# Computational optimization of a minibinder against archaeal Ribonuclease VapC

Target, Ribonuclease VapC: MRCLDSTFLIDLLKGDDAAAAKMRELESLGETVSLPAPCLAEVLLGAHFKGGDLLRDTLDVVARLDVLEVDAAVAGEAGRLGAELLRRGQSLPTTDLLIAAATRLSGQVLVTRDTDFARIPGLAIEGY
Starting binder, 93 residues: SREEEEQMRRQVEYAVQKYRKLTPEEREIALEVVRELIRLLRAGEVRAAFELASEILREIRPLRPLFRPVQGLIRKGMGEEGLERLEELLERQ

A model of the two together, with the target as the first chain:
């Protein structure tokens, strides 16, 4: 199964051609598409701030997605990953650590253009 | 590698945590599916195992948190070892 990040979802909602083509590809495969809860929070912040058609369209899209939880296990994984990266001088924001931990523990493939995720061992990544 | 085995162990432990949240009926289904996946993997039918896991993820929403890491293990070639360990742990629950 594929997992979206915030940037992918924002690009999709803005009508980015590559994001739209990628989403059609994923839908044609019949796969359930997931979204990490931190990404949901980021996208809904912008949607609620702007309101109107963007809020409606955003709620419609996320209602079809399978949200990946941030529970204690995911938080623990994020802490361990964060410490490892910090020791290598490659620290990431906590939000990115939570996204990566939820995705990796769930065995998902992260669809993203953010090259910072490439630092994370064992995280499967797919571009668009 | 040692890092891949450690990640597999953490994914298996995560799957066990999700199994504990299932109803008795859901647990029975989950264990039956895990056993069938192991049978397919032992027979070298990796593609069939992946497709069965994918079907469970599509069709049985309560099992998704458990079978997401399971599908991931199959994808990266650690399905037989990981699922055998998983089955052993689930039978203790």
């Amino acid at each position: 199964m594929r997992c979206l990040d915030s940037t992918f979802l924002i690009d999709l909602l803005k009508g980015d051609d590559a994001a739209a083509a990628k989403m059609r590809e994923l839908e044609s495969l019949g796969e359930t598409v997931s979204l990490p809860a931190p990404c949901l929070a980021e996208v809904l912040l912008g949607a609620h701030f702007k309101g109107g058609d963007l809020l409606r369209d955003t709620l419609d899209v996320v209602a079809r997605l399978d949200v990946l939880e941030v529970d204690a296990a995911v938080a623990g994984e994020a802490g361990r990953l964060g410490a490892e990266l910090l020791r290598r001088g490659q620290s990431l924001p906590t939000t990115d650590l939570l996204i990566a931990a939820a995705t990796r523990l769930s065995g998902q493939v992260l669809v993203t253009r953010d090259t910072d995720f490439a630092r994370i061992p064992g995280l499967a990544i797919e571009g668009y | 590698s040692r890092e891949e085995e450690e990640q597999m162990r953490r994914q298996v432990e995560y799957a066990v945590q999700k199994y504990r949240k299932l109803t008795p009926e859901e647990r029975e289904i989950a264990l039956e599916v895990v056993r069938e996946l192991i049978r397919l993997l032992r027979a070298g039918e990796v593609r069939a195992a992946f497709e069965l896991a994918s079907e469970i993820l599509r069709e049985i929403r309560p099992l998704r948190p458990l079978f997401r890491p399971v599908q991931g293990l199959i994808r990266k070639g650690m399905g037989e070892e990981g699922l055998e360990r998983l089955e052993e742990l689930l039978e203790r629950q």

All structures and outcomes described here were computed; none was measured. The starting binder was modelled against a mixed surface of the target. Helix 1 of the binder ran along target residues A73, V74, E77, R80, R104 and L105, with K18 reaching the acidic pair E69 and D71. Helices 3 and 4 covered M1, D66, L68, S106, G107, Q108 and V109. The site therefore combined greasy patches with charges of both signs. Each variant was compared with the reference, meaning the best design up to that point.

1. The first variant combined Q to F at position 7, R to M at position 58 and R to A at position 68. Q7 had packed against target R104, R58 had only grazed G30 and T32, and R68 had formed a salt bridge with D66 while covering L68, S106 and Q108. Together the swaps appeared strongly detrimental to predicted binding, and the reference was kept. The model no longer placed the binder with confidence. Alanine cannot replace the charge that R68 offered D66, which may have contributed.

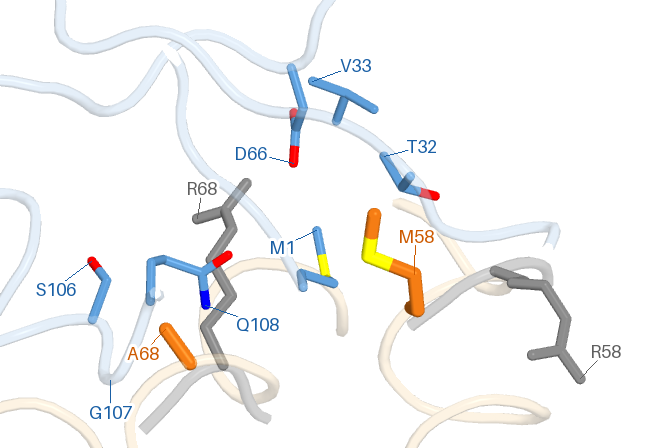
Close-up of R to A at position 68 and R to M at position 58, laid onto the earlier design's pose, with old side chains gray, new ones orange and target residues M1, T32, V33, D66, S106, G107 and Q108 blue. Each close-up shows one of several predicted models, with close polar atoms joined by dashes; the discussion ignores those that don't recur across predictions.

2. The next variant carried Q to L at position 7, Y to F at position 14 and E to R at position 84. Q7 had touched R104, Y14 had packed on A73, V74 and L105, and E84 had no steady target contact. Per the computed run, the set appeared to boost binding, and it became the new reference. L7 now reached G122 as well as R104, while F14 kept all three of its neighbors. The nonpolar side chains probably suited these surfaces, though the three swaps were not separated.

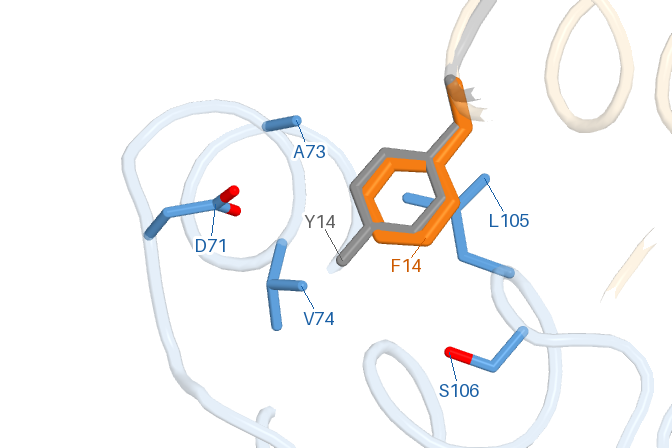
Close-up of Y to F at position 14, with target residues D71, A73, V74, L105 and S106.

3. This variant made F to Y at position 14, L to M at position 57 and P to L at position 69. F14 had packed on A73, V74 and L105, L57 on M1, and P69 on S106. On our reading of the prediction, the combination was a loss for binding, and the reference stood. Y14 and M57 kept their contacts, but L69 lost S106. Elsewhere, the side-chain hydrogen bonds from Q71 to the backbone of M1 and from R75 to the backbone of G107 disappeared, a plausible reason for the decline.

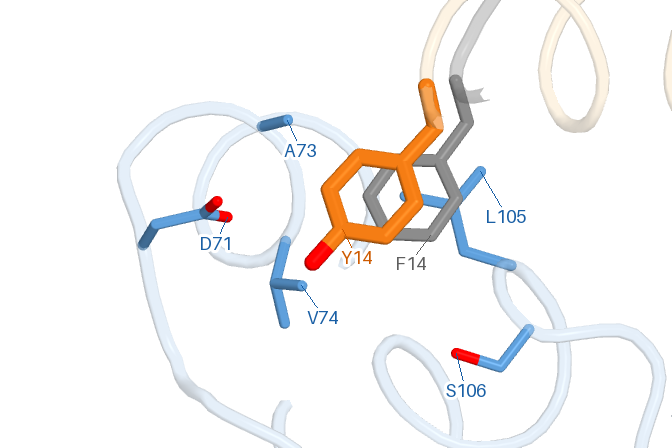
Close-up of F to Y at position 14, with target residues D71, A73, V74, L105 and S106.

4. Here L became F at position 7 and Q became L at position 71. L7 had packed on R104 and G122; Q71 had contacted M1 and hydrogen-bonded to its backbone. If the binder took on both swaps, its engagement with the target would likely be severely impaired, so neither was adopted. No reliable placement emerged. A leucine side chain cannot form the hydrogen bond made by Q71, which may be part of the cause.

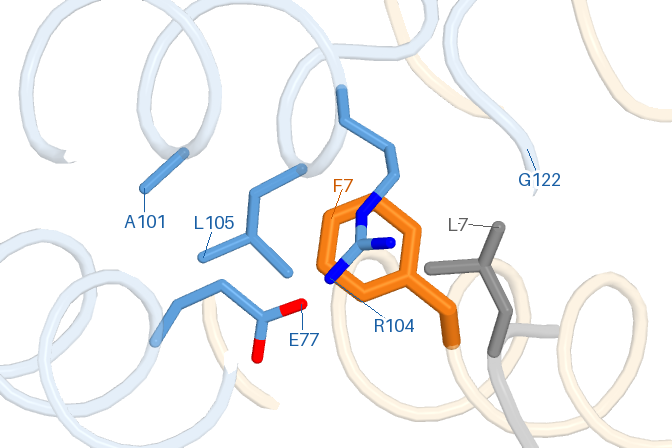
Close-up of L to F at position 7, laid onto the earlier design's pose, with target residues E77, A101, R104, L105 and G122.

5. A single swap followed, E to A at position 13 in helix 1, where E13 had no steady contact with the target. The predicted effect on binding was neutral, and the reference was left unchanged. A13 made no steady contact either, in keeping with a position that lies outside the interface.

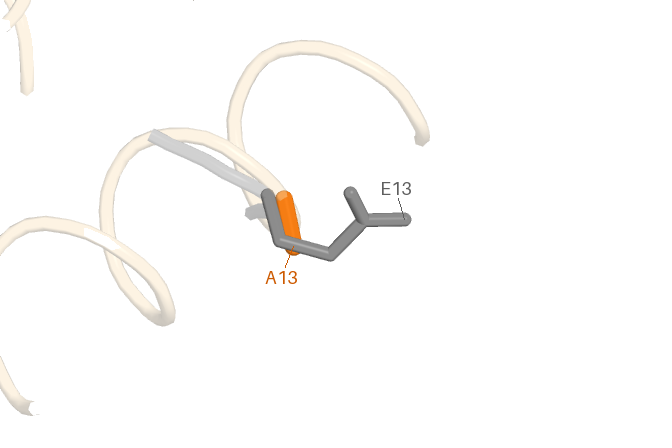
Close-up of E to A at position 13, with no target residue close enough to be drawn.

6. This variant paired L to E at position 7 with R to Q at position 58. L7 had packed on R104 and G122, and R58 had lightly touched G30 and T32. Our model suggested that the pair greatly hindered recognition of the target, and the reference was retained. Confidence in the binding pose was lost. Glutamate gave up leucine's nonpolar character, but its charge is opposite to that of R104, so the contacts do not readily explain the result.

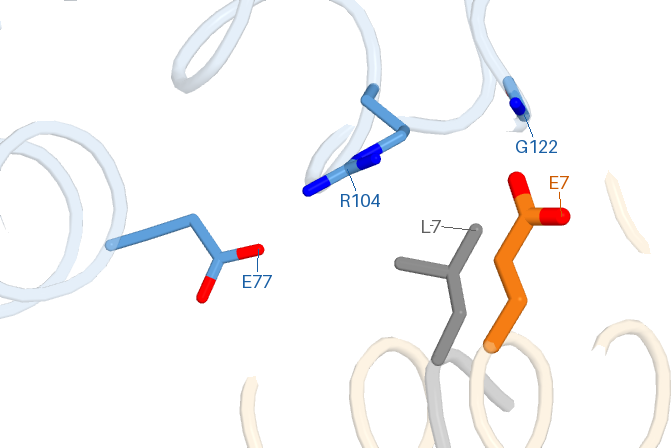
Close-up of L to E at position 7, with target residues E77, R104 and G122.

7. The swaps were R to M at position 64 and R to K at position 75. R64 had lightly touched T32 and D66; R75 had packed on V109 and hydrogen-bonded to the backbone of G107. Together they appeared detrimental to predicted binding, and the reference did not change. M64 kept only a slight contact with D66, and R68 no longer packed on Q108. K75 lost both partners and lay near target R2, where two positive charges would be expected to repel.

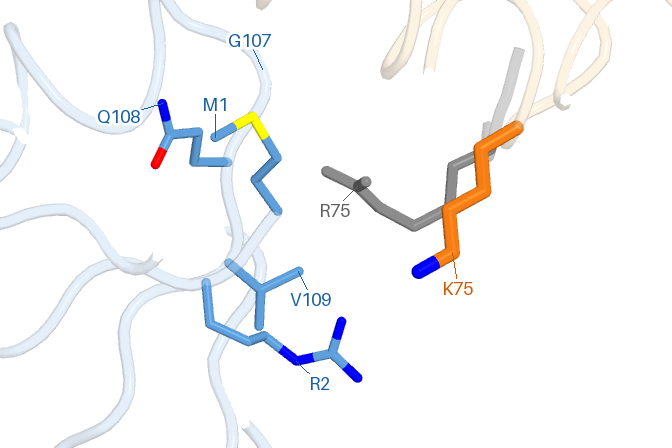
Close-up of R to K at position 75, with target residues M1, R2, G107, Q108 and V109.

8. K to Y at position 18 was combined with R to L at position 58. K18 had held a salt bridge with D71, while R58 had brushed G30 and T32. Per the computed run, the pair appeared to compromise binding badly, and it was set aside. The model gave no dependable pose. Tyrosine's bulky aromatic ring may have fitted poorly where a flexible lysine had met an acid.

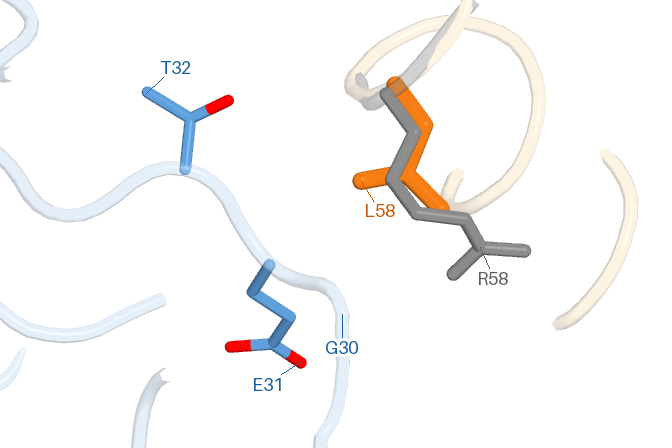
Close-up of R to L at position 58, with target residues G30, E31 and T32.

9. This variant brought together R to H at position 10, L to M at position 57 and P to L at position 69. R10 had packed on E77 and R80 and formed a salt bridge with E77, despite lying near the like charges of R80 and R104. L57 had covered M1, and P69 had met S106. As we read the prediction, the set was a heavy loss for binding, and the reference held. The binder could not be placed confidently. Histidine is shorter than arginine and usually less charged, so it may have served E77 poorly.

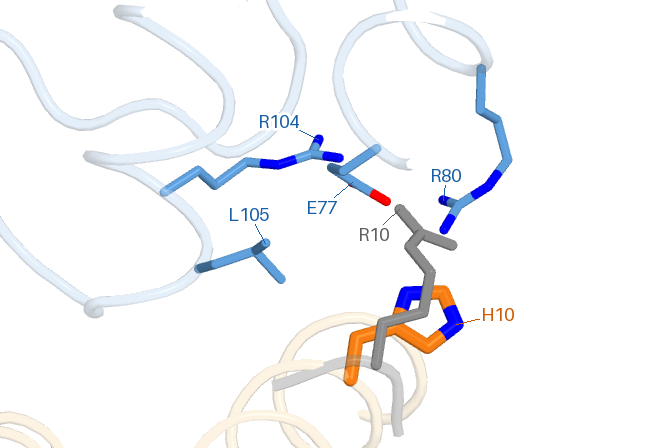
Close-up of R to H at position 10, with target residues E77, R80, R104 and L105.

10. Q became E at position 11 and R became N at position 75. Q11 had packed on L105 and hydrogen-bonded to the backbone of R104; R75 had joined the backbone of G107 and packed on V109. If the binder took on these swaps, its engagement with the target would likely be severely impaired, and the reference remained. The pose was no longer trustworthy. Asparagine is much shorter than arginine and may not have spanned the same contacts.

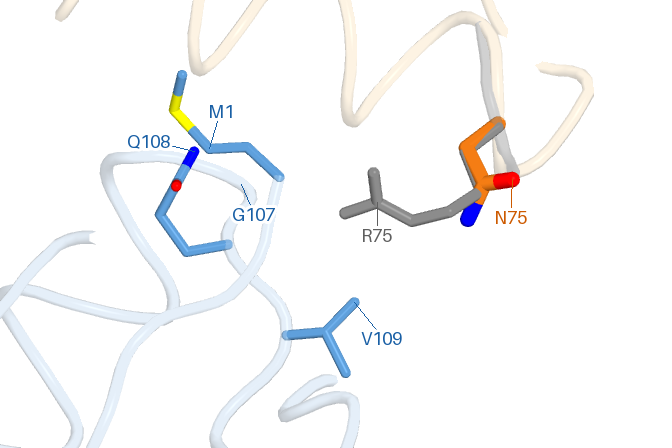
Close-up of R to N at position 75, laid onto the earlier design's pose, with target residues M1, G107, Q108 and V109.

11. The only swap was R to K at position 61 in helix 4, where R61 had no steady target contact. Its predicted effect on binding was positive, and this variant became the reference. K61 made no steady contact either. The swap preserved positive charge, and the contacts do not explain the gain.

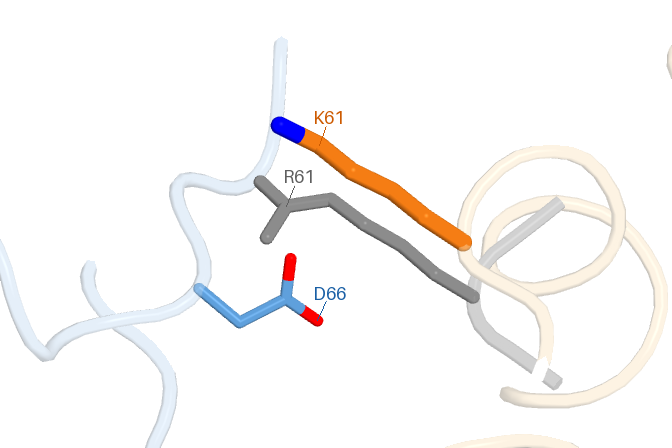
Close-up of R to K at position 61, with target residue D66.

12. Three swaps were made: L to F at position 7, F to M at position 14 and L to K at position 57. L7 had packed on R104 and G122, F14 on A73, V74 and L105, and L57 on M1. Our model suggested that the set strongly hindered recognition of the target, and the reference was kept. No credible pose remained. One possible factor is that K57 placed a charge where a nonpolar leucine had met M1.

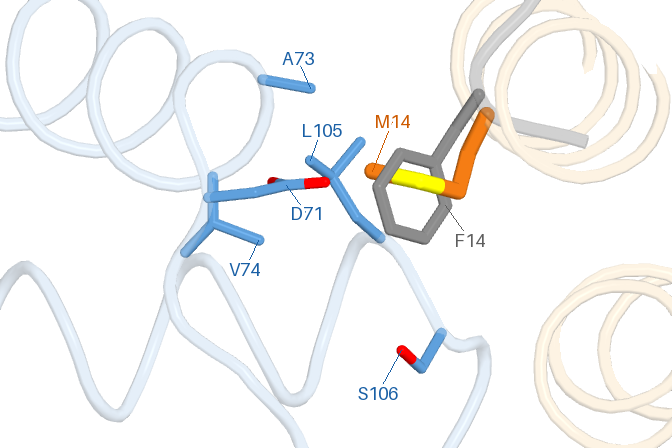
Close-up of F to M at position 14, laid onto the earlier design's pose, with target residues D71, A73, V74, L105 and S106.

13. Q to R at position 11 was joined by R to K at position 68. Q11 had packed on L105 and hydrogen-bonded to the backbone of R104; R68 had paired with D66 and covered L68, S106 and Q108. The two swaps appeared strongly detrimental to predicted binding, and neither was carried forward. Yet R11 and K68 kept all of those contacts, and K68 added a hydrogen bond to S34. The contacts therefore leave the loss unexplained.

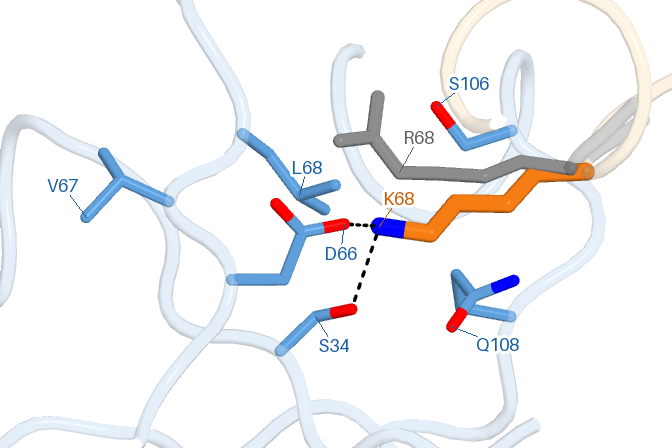
Close-up of R to K at position 68, with target residues S34, D66, V67, L68, S106 and Q108.

14. This variant held R to N at position 10 and F to L at position 14. R10 had formed a salt bridge with E77 and packed on E77 and R80, while F14 had packed on A73, V74 and L105. Per the computed run, the pair appeared to compromise binding severely, leaving the reference in place. The modelled pose lost its confidence. Asparagine carries no charge with which to pair with E77, a likely contributor.

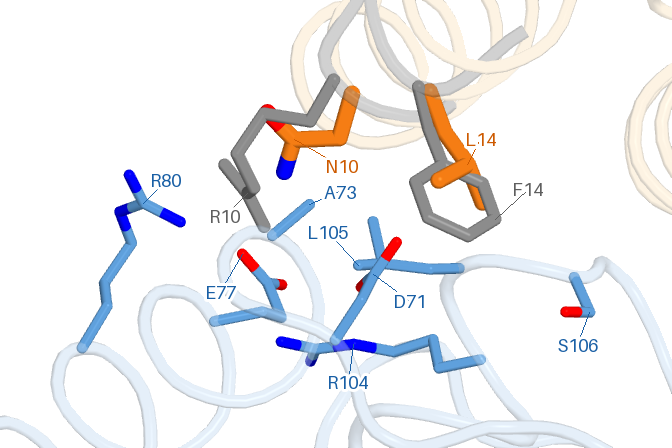
Close-up of R to N at position 10 and F to L at position 14, laid onto the earlier design's pose, with target residues D71, A73, E77, R80, R104, L105 and S106.

15. F became Y at position 50 in helix 3 and L became V at position 66 in helix 4. F50 had grazed E31, and L66 had no steady target contact. On our reading of the prediction, the pair was a gain for binding and became the reference. Y50 packed on E31 and hydrogen-bonded to it, while V66 still touched nothing steadily. Tyrosine's added polar group offers a plausible reason, although L66V was never tested apart from it.

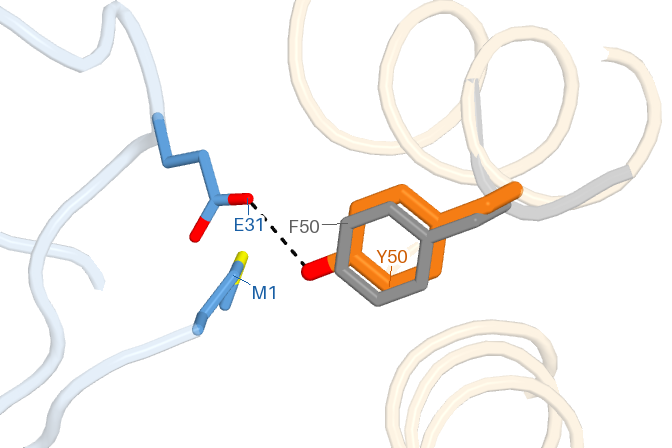
Close-up of F to Y at position 50, with target residues M1 and E31.

16. K became Q at positions 18 and 76. K18 had formed a salt bridge with D71, and K76 had no steady target contact. If the binder took on both swaps, its engagement with the target would likely be enhanced, and they were carried forward. Q18 hydrogen-bonded to D71, and Q76 lightly touched G107. Glutamine kept a polar partner for D71 without lysine's charge, but the contribution of each swap is unknown.

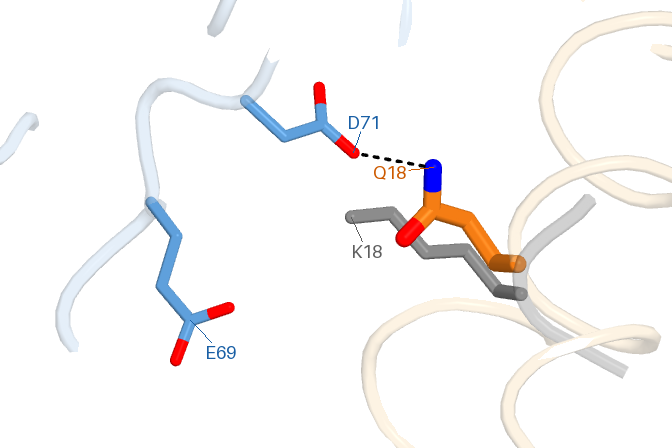
Close-up of K to Q at position 18, with target residues E69 and D71.

The sixteenth variant was the best design overall, and its predicted binding was far better than that of the starting binder.

Final binder: SREEEELMRRQVEFAVQQYRKLTPEEREIALEVVRELIRLLRAGEVRAAYELASEILREIKPLRPVFRPVQGLIRQGMGEEGLRRLEELLERQ

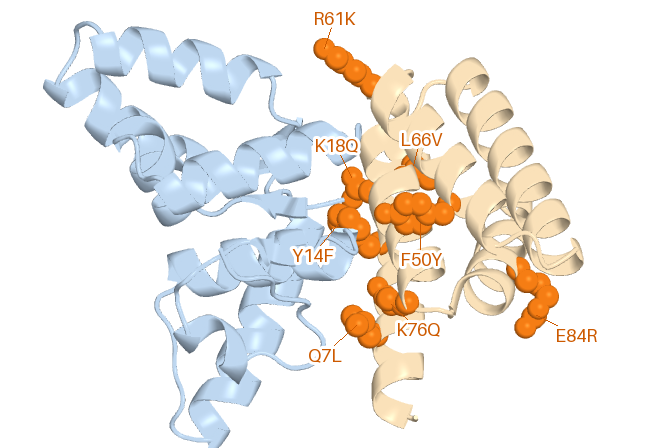
The whole final complex, with the target pale blue, the binder pale orange and side chains that differ from the start shown as orange spheres.

Taken together, the predictions favored a binder that matched this target's alternating greasy and charged patches. In helix 1, they favored leucine at position 7 against R104 and G122, and phenylalanine at position 14 against A73, V74 and L105. Phenylalanine or glutamate at position 7, and tyrosine, methionine or leucine at position 14, appeared only in variants that fell behind, always with other swaps. Arginine at position 10 was the favored partner for E77, and glutamine at position 11 for the backbone of R104. At position 18, glutamine or lysine could engage D71, whereas the variant with tyrosine fared badly.

In helix 3, tyrosine at position 50 suited E31, and leucine at position 57 suited M1. In helix 4, arginine was favored at positions 68 and 75, facing D66 and the G107 backbone respectively. Even lysine, which keeps the charge, came with losses at both. Proline at position 69 and glutamine at position 71 were also best left alone, as was arginine at position 58 despite its slight contacts. Most of these lessons rest on combined swaps and remain tentative. Only E13A, which was neutral, and R61K, which was favorable, were tested alone. The latter is a reminder that a predicted gain need not come from a visible contact.